The target was a bacterial protein containing a DUF3892 domain, and the binder was a 120-residue nanobody.

Target sequence: MTVRIYQVHMEGGEEHEHIAEVAWVNVADPNEKGTSSRSGMVQWLEEAPSHRAIVSDGMSSVEVGVVNATPKYLRTHADGKWTNNLLALPRY

Starting nanobody sequence: QVKLQQSGGGLVQPGGSLRLSCAASESISGIVSRGWYRQAPGNQRELVATISSDGSTNYADSVKGRFTISRDNAKNTVYLQMNNLEPGDTAVYYCNLRQEKYSGLYRNYWGQGTQVTVSS

Co-folded model of the target and the binder:
């Protein structure tokens, strides 16, 4: 199952580790959408390799991964490098 | 498709009482919480009260002691009893259900909104 993250909620700062919640939609079913805390999304992504999250502008997408920190947090990556696409999303 | 149907709002004088209801059209598995939010013109939507699946409750400081959240699981319904109402309680009230459909992912369901007006 792949979800698209389309908004972020920031707490305590403006860096990746300050993403506290994300809004998601199922890419296979646009009527299936909701939210997740940072820890909930990390848990879901780590539960199965088939669980995937992306950021997309409709033409291209980048994959969301888990940064192995304390606590773990979310960041996009492409071509073996971390990227900043989550921070460019609309806030809620 | 699950729908949340709200009822029970209206116009009331200061010191009065109202009871809001929110009924789901069908039983939903994996509900982790039910709640009430409100939004006054020009303000962001704010939390009023929640009731978790284990029965524990949480209230905004501005409503503690005046508002009581409750539920009837057999009727798929959540209630908000609002006592000693004040003009500052004037807002559109929205019910919310949070479903943990996938581990760590929550789906949110929202009611249509109900106007509560407290005015002399």
């Amino acid at each position: 199952m792949t979800v698209r993250i389309y908004q972020v909620h920031m707490e305590g700062g403006e860096e990746h580790e300050h993403i506290a919640e994300v809004a998601w939609v199922n890419v296979a079913d646009p009527n299936e959408k909701g939210t997740s805390s940072r820890s909930g999304m990390v848990q879901w992504l780590e539960e199965a390799p088939s669980h995937r999250a992306i950021v997309s502008d409709g033409m291209s997408s980048v994959e969301v991964g888990v940064v192995n920190a304390t606590p773990k947090y979310l960041r996009t990556h492409a071509d073996g490098k971390w990227t900043n696409n989550l921070l460019a999303l609309p806030r809620y | 498709q699950v729908k949340l149907q709200q009822s029970g709002g209206g116009l009331v004088q200061p010191g009065g009482s109202l009871r809001l209801s929110c009924a789901a059209s069908e039983s939903i598995s994996g509900i982790v919480s039910r709640g009430w939010y409100r939004q006054a013109p020009g303000n962001q939507r704010e939390l009023v009260a929640t009731i978790s699946s284990d029965g524990s409750t949480n209230y905004a400081d501005s409503v503690k002691g005046r508002f009581t959240i409750s539920r009837d699981n057999a009727k798929n319904t959540v209630y908000l009893q609002m006592n000693n109402l004040e003009p500052g309680d004037t807002a559109v009230y929205y019910c919310n259900l949070r479903q943990e459909k996938y581990s760590g992912l929550y789906r949110n369901y929202w009611g249509q909104g109900t106007q509560v007006t407290v005015s002399s």

The site on the target comprised strand residues M1, V3, W24, N26 and K33 to S36, loop residues N31 and E32, and helical residues G40, M41, Q43, W44 and E47. Both chains are numbered sequentially, with no antibody numbering scheme. All structures and outcomes described here were computed with a structural model and have not been verified by measurement. Each mutant was made from the best design so far, the incumbent, and compared with it.

## L105F

The first mutant replaced L105, in the binder's CDR3 loop, with phenylalanine. The starting design could not be placed reliably on the target, so the leucine had no known partners. After L105F, the binder was predicted to bind more loosely. Its placement remained uncertain, and no contact could account for the decline.

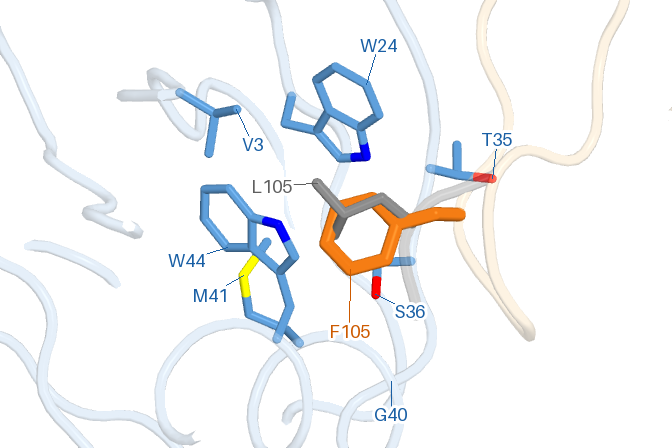
L105F is shown near the target's W24, M41 and W44, with the old side chain gray, the new one orange and target residues blue. The close-ups each come from a single predicted structure, whose polar contacts are dashed; the text goes by what most predictions agree on, which may be fewer bonds.

## L105G

L105G removed the side chain of the same leucine. According to the prediction, this made the binder worse at holding the target. Again no dependable complex emerged. With both a larger and a smaller residue faring worse, leucine's size and shape may have suited the position.

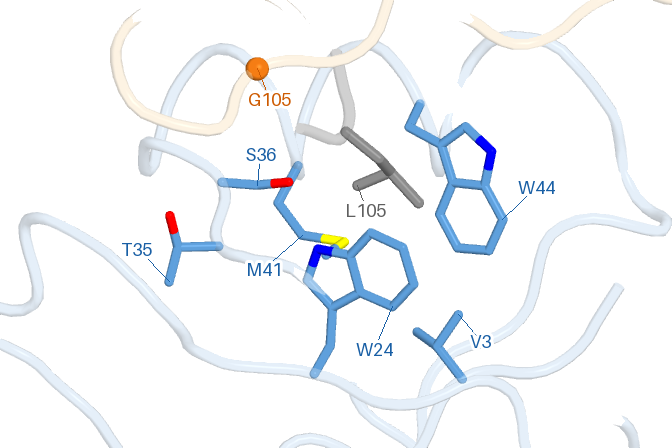
L105G is shown with the target's V3, W24, M41 and W44.

## G104E

G104E put an acidic side chain on the neighbouring CDR3 glycine, whose contacts were likewise unknown. The mutant's predicted engagement with the target faded. Its position was still unresolved, although a loss of glycine's backbone freedom was one possible cause. The starting design remained the incumbent.

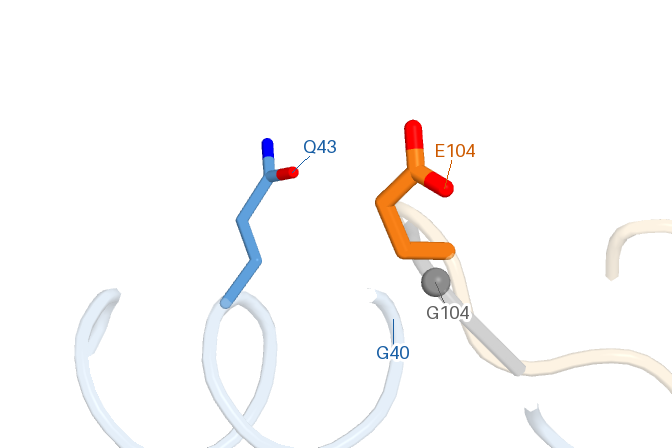
G104E is shown beside the target's G40 and Q43.

## Y106Q

Y106Q exchanged a CDR3 tyrosine, also without assignable contacts, for the slimmer glutamine. The computed outcome was a large gain in binding, and the mutant became the incumbent.

The binder now took up a defined position, with the backbone of Q106 hydrogen-bonded to that of the target's T35. Such a bond needs no particular side chain, so it did not by itself explain the preference for glutamine. Removing the bulky ring may have let the loop settle against the target's strand.

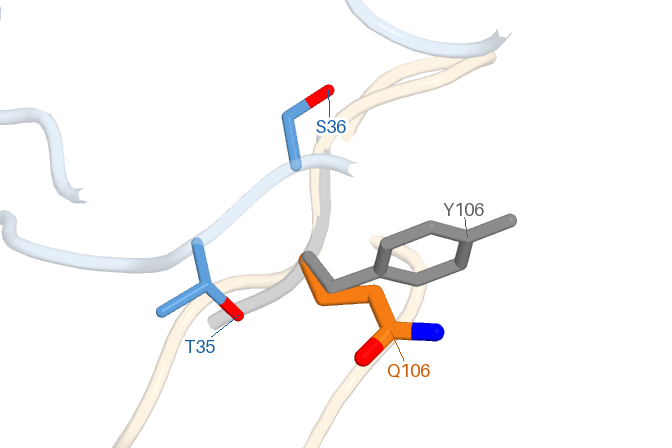
Y106Q is shown with the target's T35 and S36.

## S103P

In the incumbent, CDR3 residue S103 formed a hydrogen bond with Q43 on the target's helix. After S103P, the binder was predicted to bind far more loosely. The model could no longer place it with confidence. Proline has no hydroxyl and restricts the backbone, and either property could have unsettled the loop.

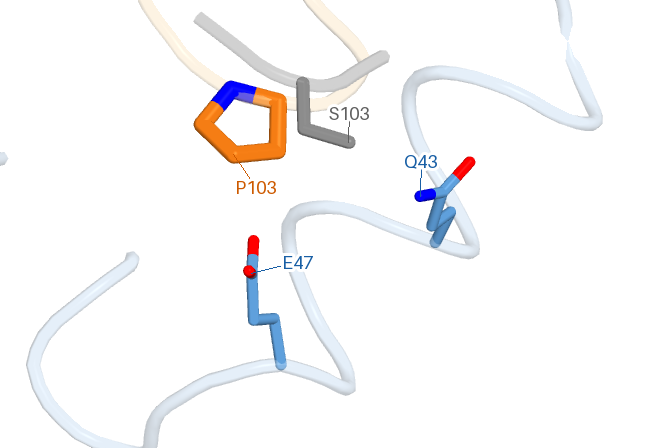
S103P is shown near the target's Q43 and E47.

## S103F

S103F put an aromatic ring in place of the same serine, the partner of the target's Q43. According to the prediction, this made the binder much worse at holding the target. The defined binding mode was lost again. Since phenylalanine constrains the backbone far less than proline, the two results together suggested a need for a small polar side chain. S103 was kept.

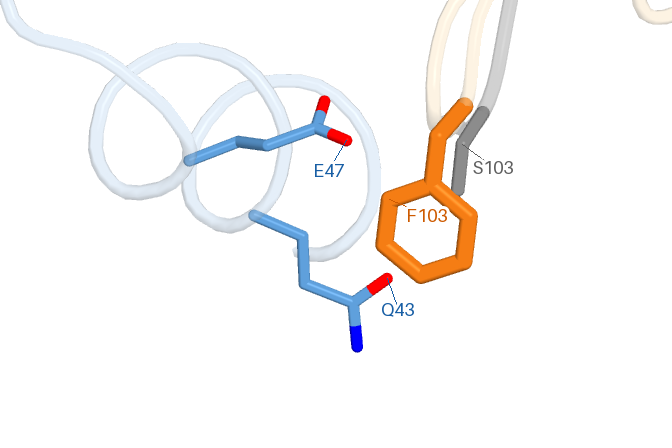
S103F is shown with the target's Q43 and E47.

## Y102S

The binder's Y102, also in CDR3, lay against the target's M1, W24 and E32 and formed a hydrogen bond with E32. Y102S kept a hydroxyl but removed the ring. The mutant's modelled engagement with the target faded sharply. No reliable complex remained, probably because serine was too short to cover the methionine and tryptophan or reach the glutamate.

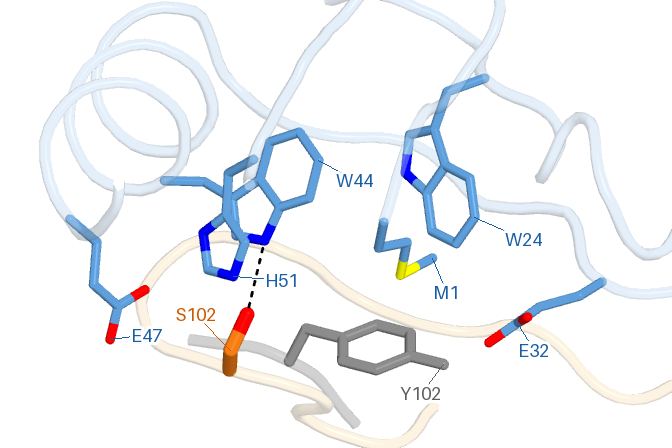
Y102S is shown among the target's M1, W24, E32 and W44.

## Y102L

Y102L placed a purely nonpolar side chain where tyrosine had met the target's M1, W24 and E32. The predicted outcome was a large loss of binding. The binder's placement became uncertain. Hydrophobicity alone seemed insufficient, as leucine offers neither a flat aromatic face nor a hydrogen bond donor in its side chain.

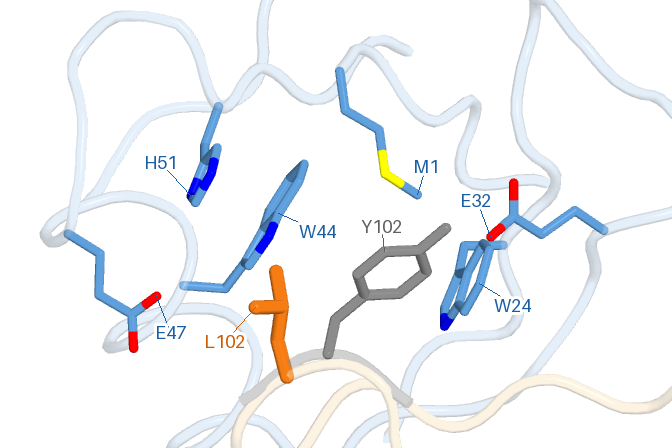
Y102L is shown with the target's M1, W24, E32 and W44.

## Y102D

Y102D introduced a short acidic residue in place of the tyrosine bonded to the target's E32. After this substitution, the binder was expected to bind far more loosely. The model found no settled arrangement. The missing ring was probably enough to explain this, though repulsion from E32 may have contributed. Y102 stayed.

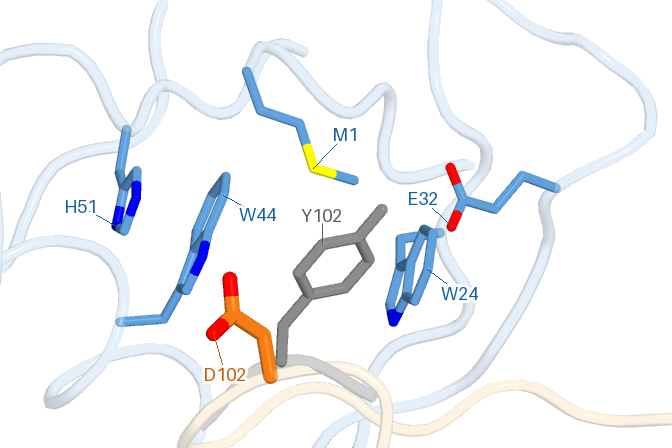
Y102D is shown near the target's M1, W24 and E32.

## K101Q

The binder's CDR3 residue K101 formed a salt bridge with the target's E32, and K101Q made it polar but neutral. According to the prediction, the binder became much worse at holding the target. Its position could no longer be trusted. Because glutamine can still donate hydrogen bonds, the result pointed to lysine's positive charge, perhaps along with its reach.

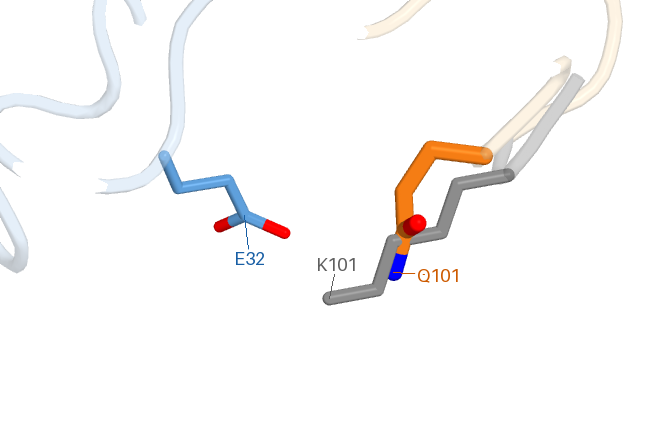
K101Q is shown beside the target's E32.

## K101P

K101P replaced the same lysine, paired with the target's E32, with proline. The mutant's computed engagement with the target faded greatly. It too lacked a well-defined complex. Backbone strain was possible, but loss of the salt bridge was the simpler explanation for both lysine mutants, and K101 was retained.

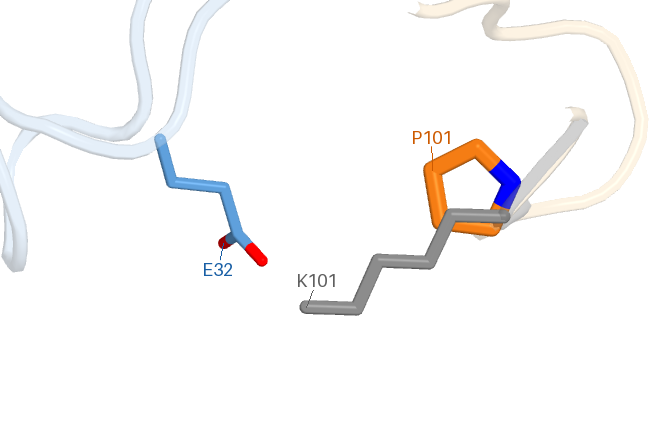
K101P is shown with the target's E32.

## N108I

Further along CDR3, N108 made a backbone-to-backbone hydrogen bond with the target's K33 and rested against G34. N108I made its side chain nonpolar. The predicted outcome was a gain in binding, and this mutant, carrying Y106Q/N108I, became the incumbent.

I108 preserved both interactions and also touched the target's T35. A glycine leaves the face of a strand exposed, and a hydrocarbon side chain may have covered G34 more favorably than an amide, which is costly to strip of water.

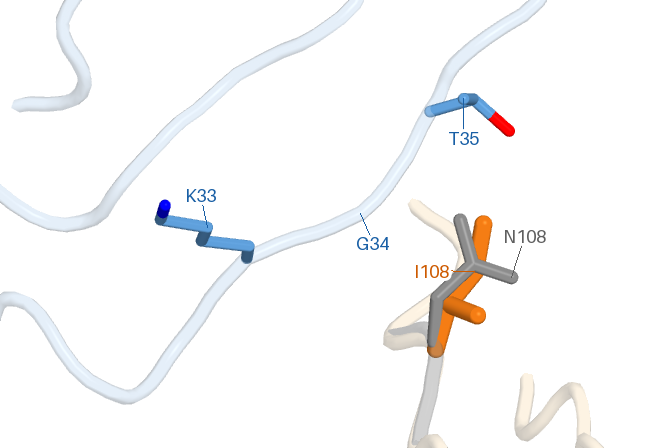
N108I is shown against the target's K33, G34 and T35.

## I108L

I108L swapped the isoleucine, which was bonded to the backbone of the target's K33 and touched G34 and T35, for its isomer. After I108L, the binder was predicted to bind about as before. Leucine kept the K33 bond and the G34 contact but no longer reached T35. The earlier gain therefore probably owed more to nonpolar character than to touching T35. The incumbent kept I108.

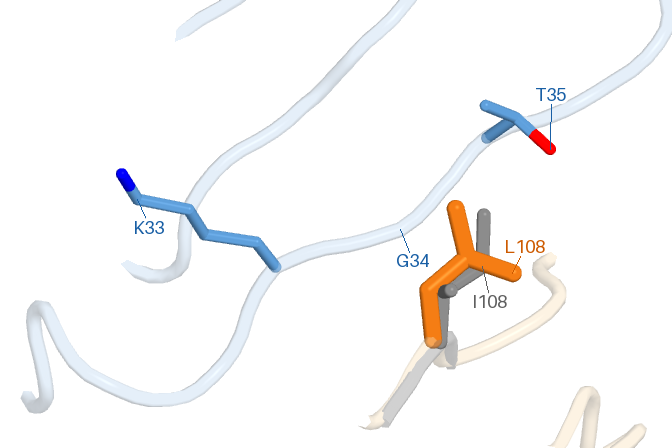
I108L is shown with the target's K33, G34 and T35.

## G104Y

In the incumbent, the backbone of G104 formed a hydrogen bond with the target's S36. G104Y added a large aromatic side chain there. According to the prediction, this made the binder worse at holding the target.

Y104 kept the S36 bond, lay against the target's G40, Q43 and W44, and hydrogen-bonded to Q43. The binder's S103, however, lost its own bond to Q43, so the added contacts came at a neighbour's expense. Together with G104E, this suggested that the loop fitted best with no side chain here, and glycine was kept.

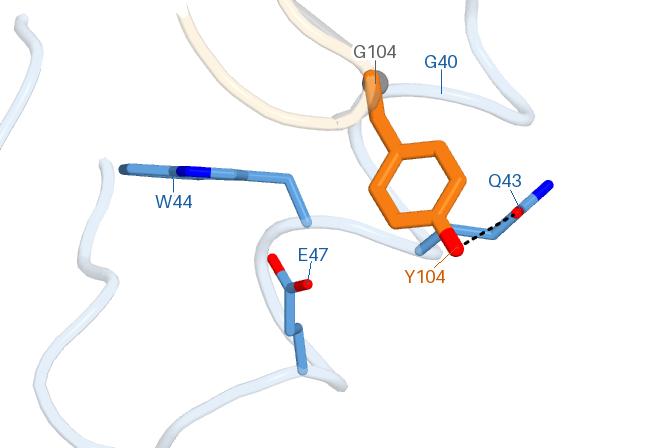
G104Y is shown beside the target's G40, Q43, W44 and E47.

## R107V

The binder's R107, in CDR3, leaned on the target's E32 and formed a salt bridge with it. R107V substituted a short, uncharged side chain. The mutant's predicted engagement with the target intensified, and it became the incumbent.

V107 gave up the salt bridge but still touched E32, and it gained contact with the target's W24. Valine favors extended backbones and could cover part of the tryptophan, either of which may have helped. The binder's K101 also paired with E32, so the arginine's charge may have been dispensable.

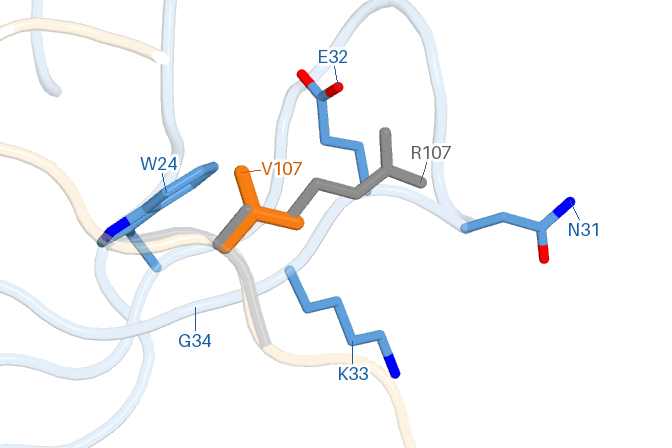
R107V is shown with the target's W24, E32, K33 and G34.

## Y102R

In the new incumbent, Y102 still lay against the target's M1, W24 and E32 and hydrogen-bonded to E32. Y102R offered that glutamate a positive charge. The computed outcome was a large loss of binding. The mutant could not be positioned reliably. Even a long side chain of complementary charge apparently could not stand in for the rigid ring.

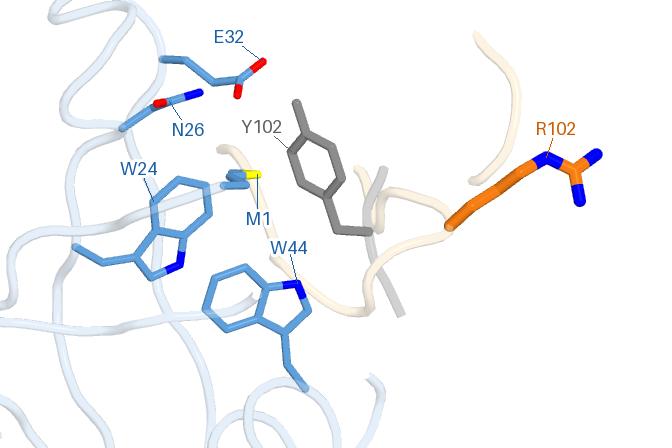
Y102R is shown laid onto the earlier design's pose, near the target's M1, W24 and E32.

## Y102I

Y102I put a branched hydrocarbon in place of the tyrosine that met the target's M1, W24 and E32. After Y102I, the binder was predicted to bind far more loosely. Its binding mode was again undefined. As with every other replacement here, the likely cause was loss of tyrosine's combination of aromatic surface and a well-placed hydroxyl. No other aromatic residue was tried, so the two roles were not separated.

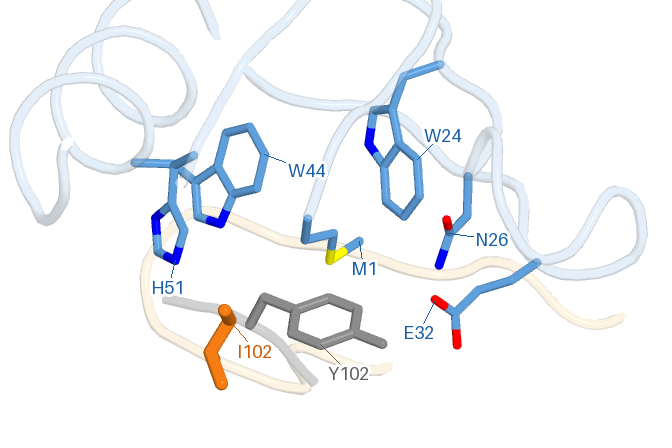
Y102I is shown laid onto the earlier design's pose, with the target's M1, W24, E32 and W44.

## The resulting design

The best design overall carried Y106Q/R107V/N108I. It was predicted to bind far better than the starting nanobody, and its interface was modelled with confidence.

Final nanobody sequence: QVKLQQSGGGLVQPGGSLRLSCAASESISGIVSRGWYRQAPGNQRELVATISSDGSTNYADSVKGRFTISRDNAKNTVYLQMNNLEPGDTAVYYCNLRQEKYSGLQVIYWGQGTQVTVSS

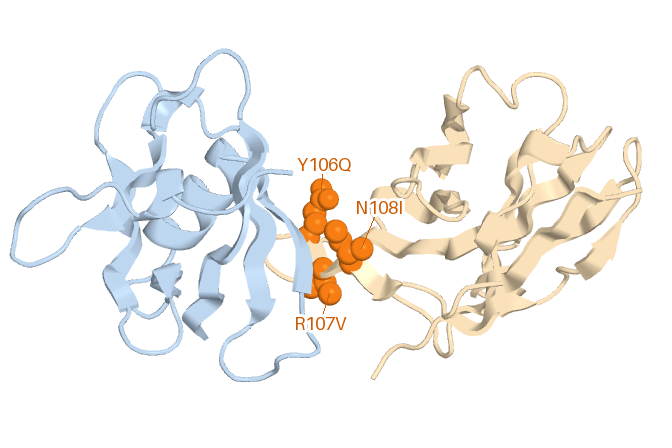
The whole final complex is shown with the target pale blue, the binder pale orange and the side chains that differ from the start as orange spheres.

## What the target favored

The predictions favored an interface carried by CDR3 and aligned with the target's strand. The binder's Q106 and I108 paired through their backbones with the target's T35 and K33, the backbone of G104 bonded to S36, and R98 added a hydrogen bond to T35. Along this stretch, glutamine was much preferred to tyrosine at 106, and nonpolar side chains did best at 107 and 108: valine against the target's W24, and isoleucine or leucine over G34.

The preceding part of the loop tolerated none of the substitutions tried. The predictions favored a positive lysine at 101 for the target's E32, tyrosine at 102 for M1, W24 and E32, a small polar serine at 103 for Q43, and glycine at 104. Leucine at 105 nestled against the target's W24, M41 and W44 in the final complex, although its alternatives were tested only before the binder had a defined position.

The changes to avoid, by these predictions, were neutralizing 101, removing the ring at 102, putting proline or bulk at 103, adding a large or acidic side chain at 104, and enlarging or stripping 105. Fit appeared to matter more than the number of interactions, since predicted binding fell when Y104 added contacts and rose when V107 surrendered a salt bridge.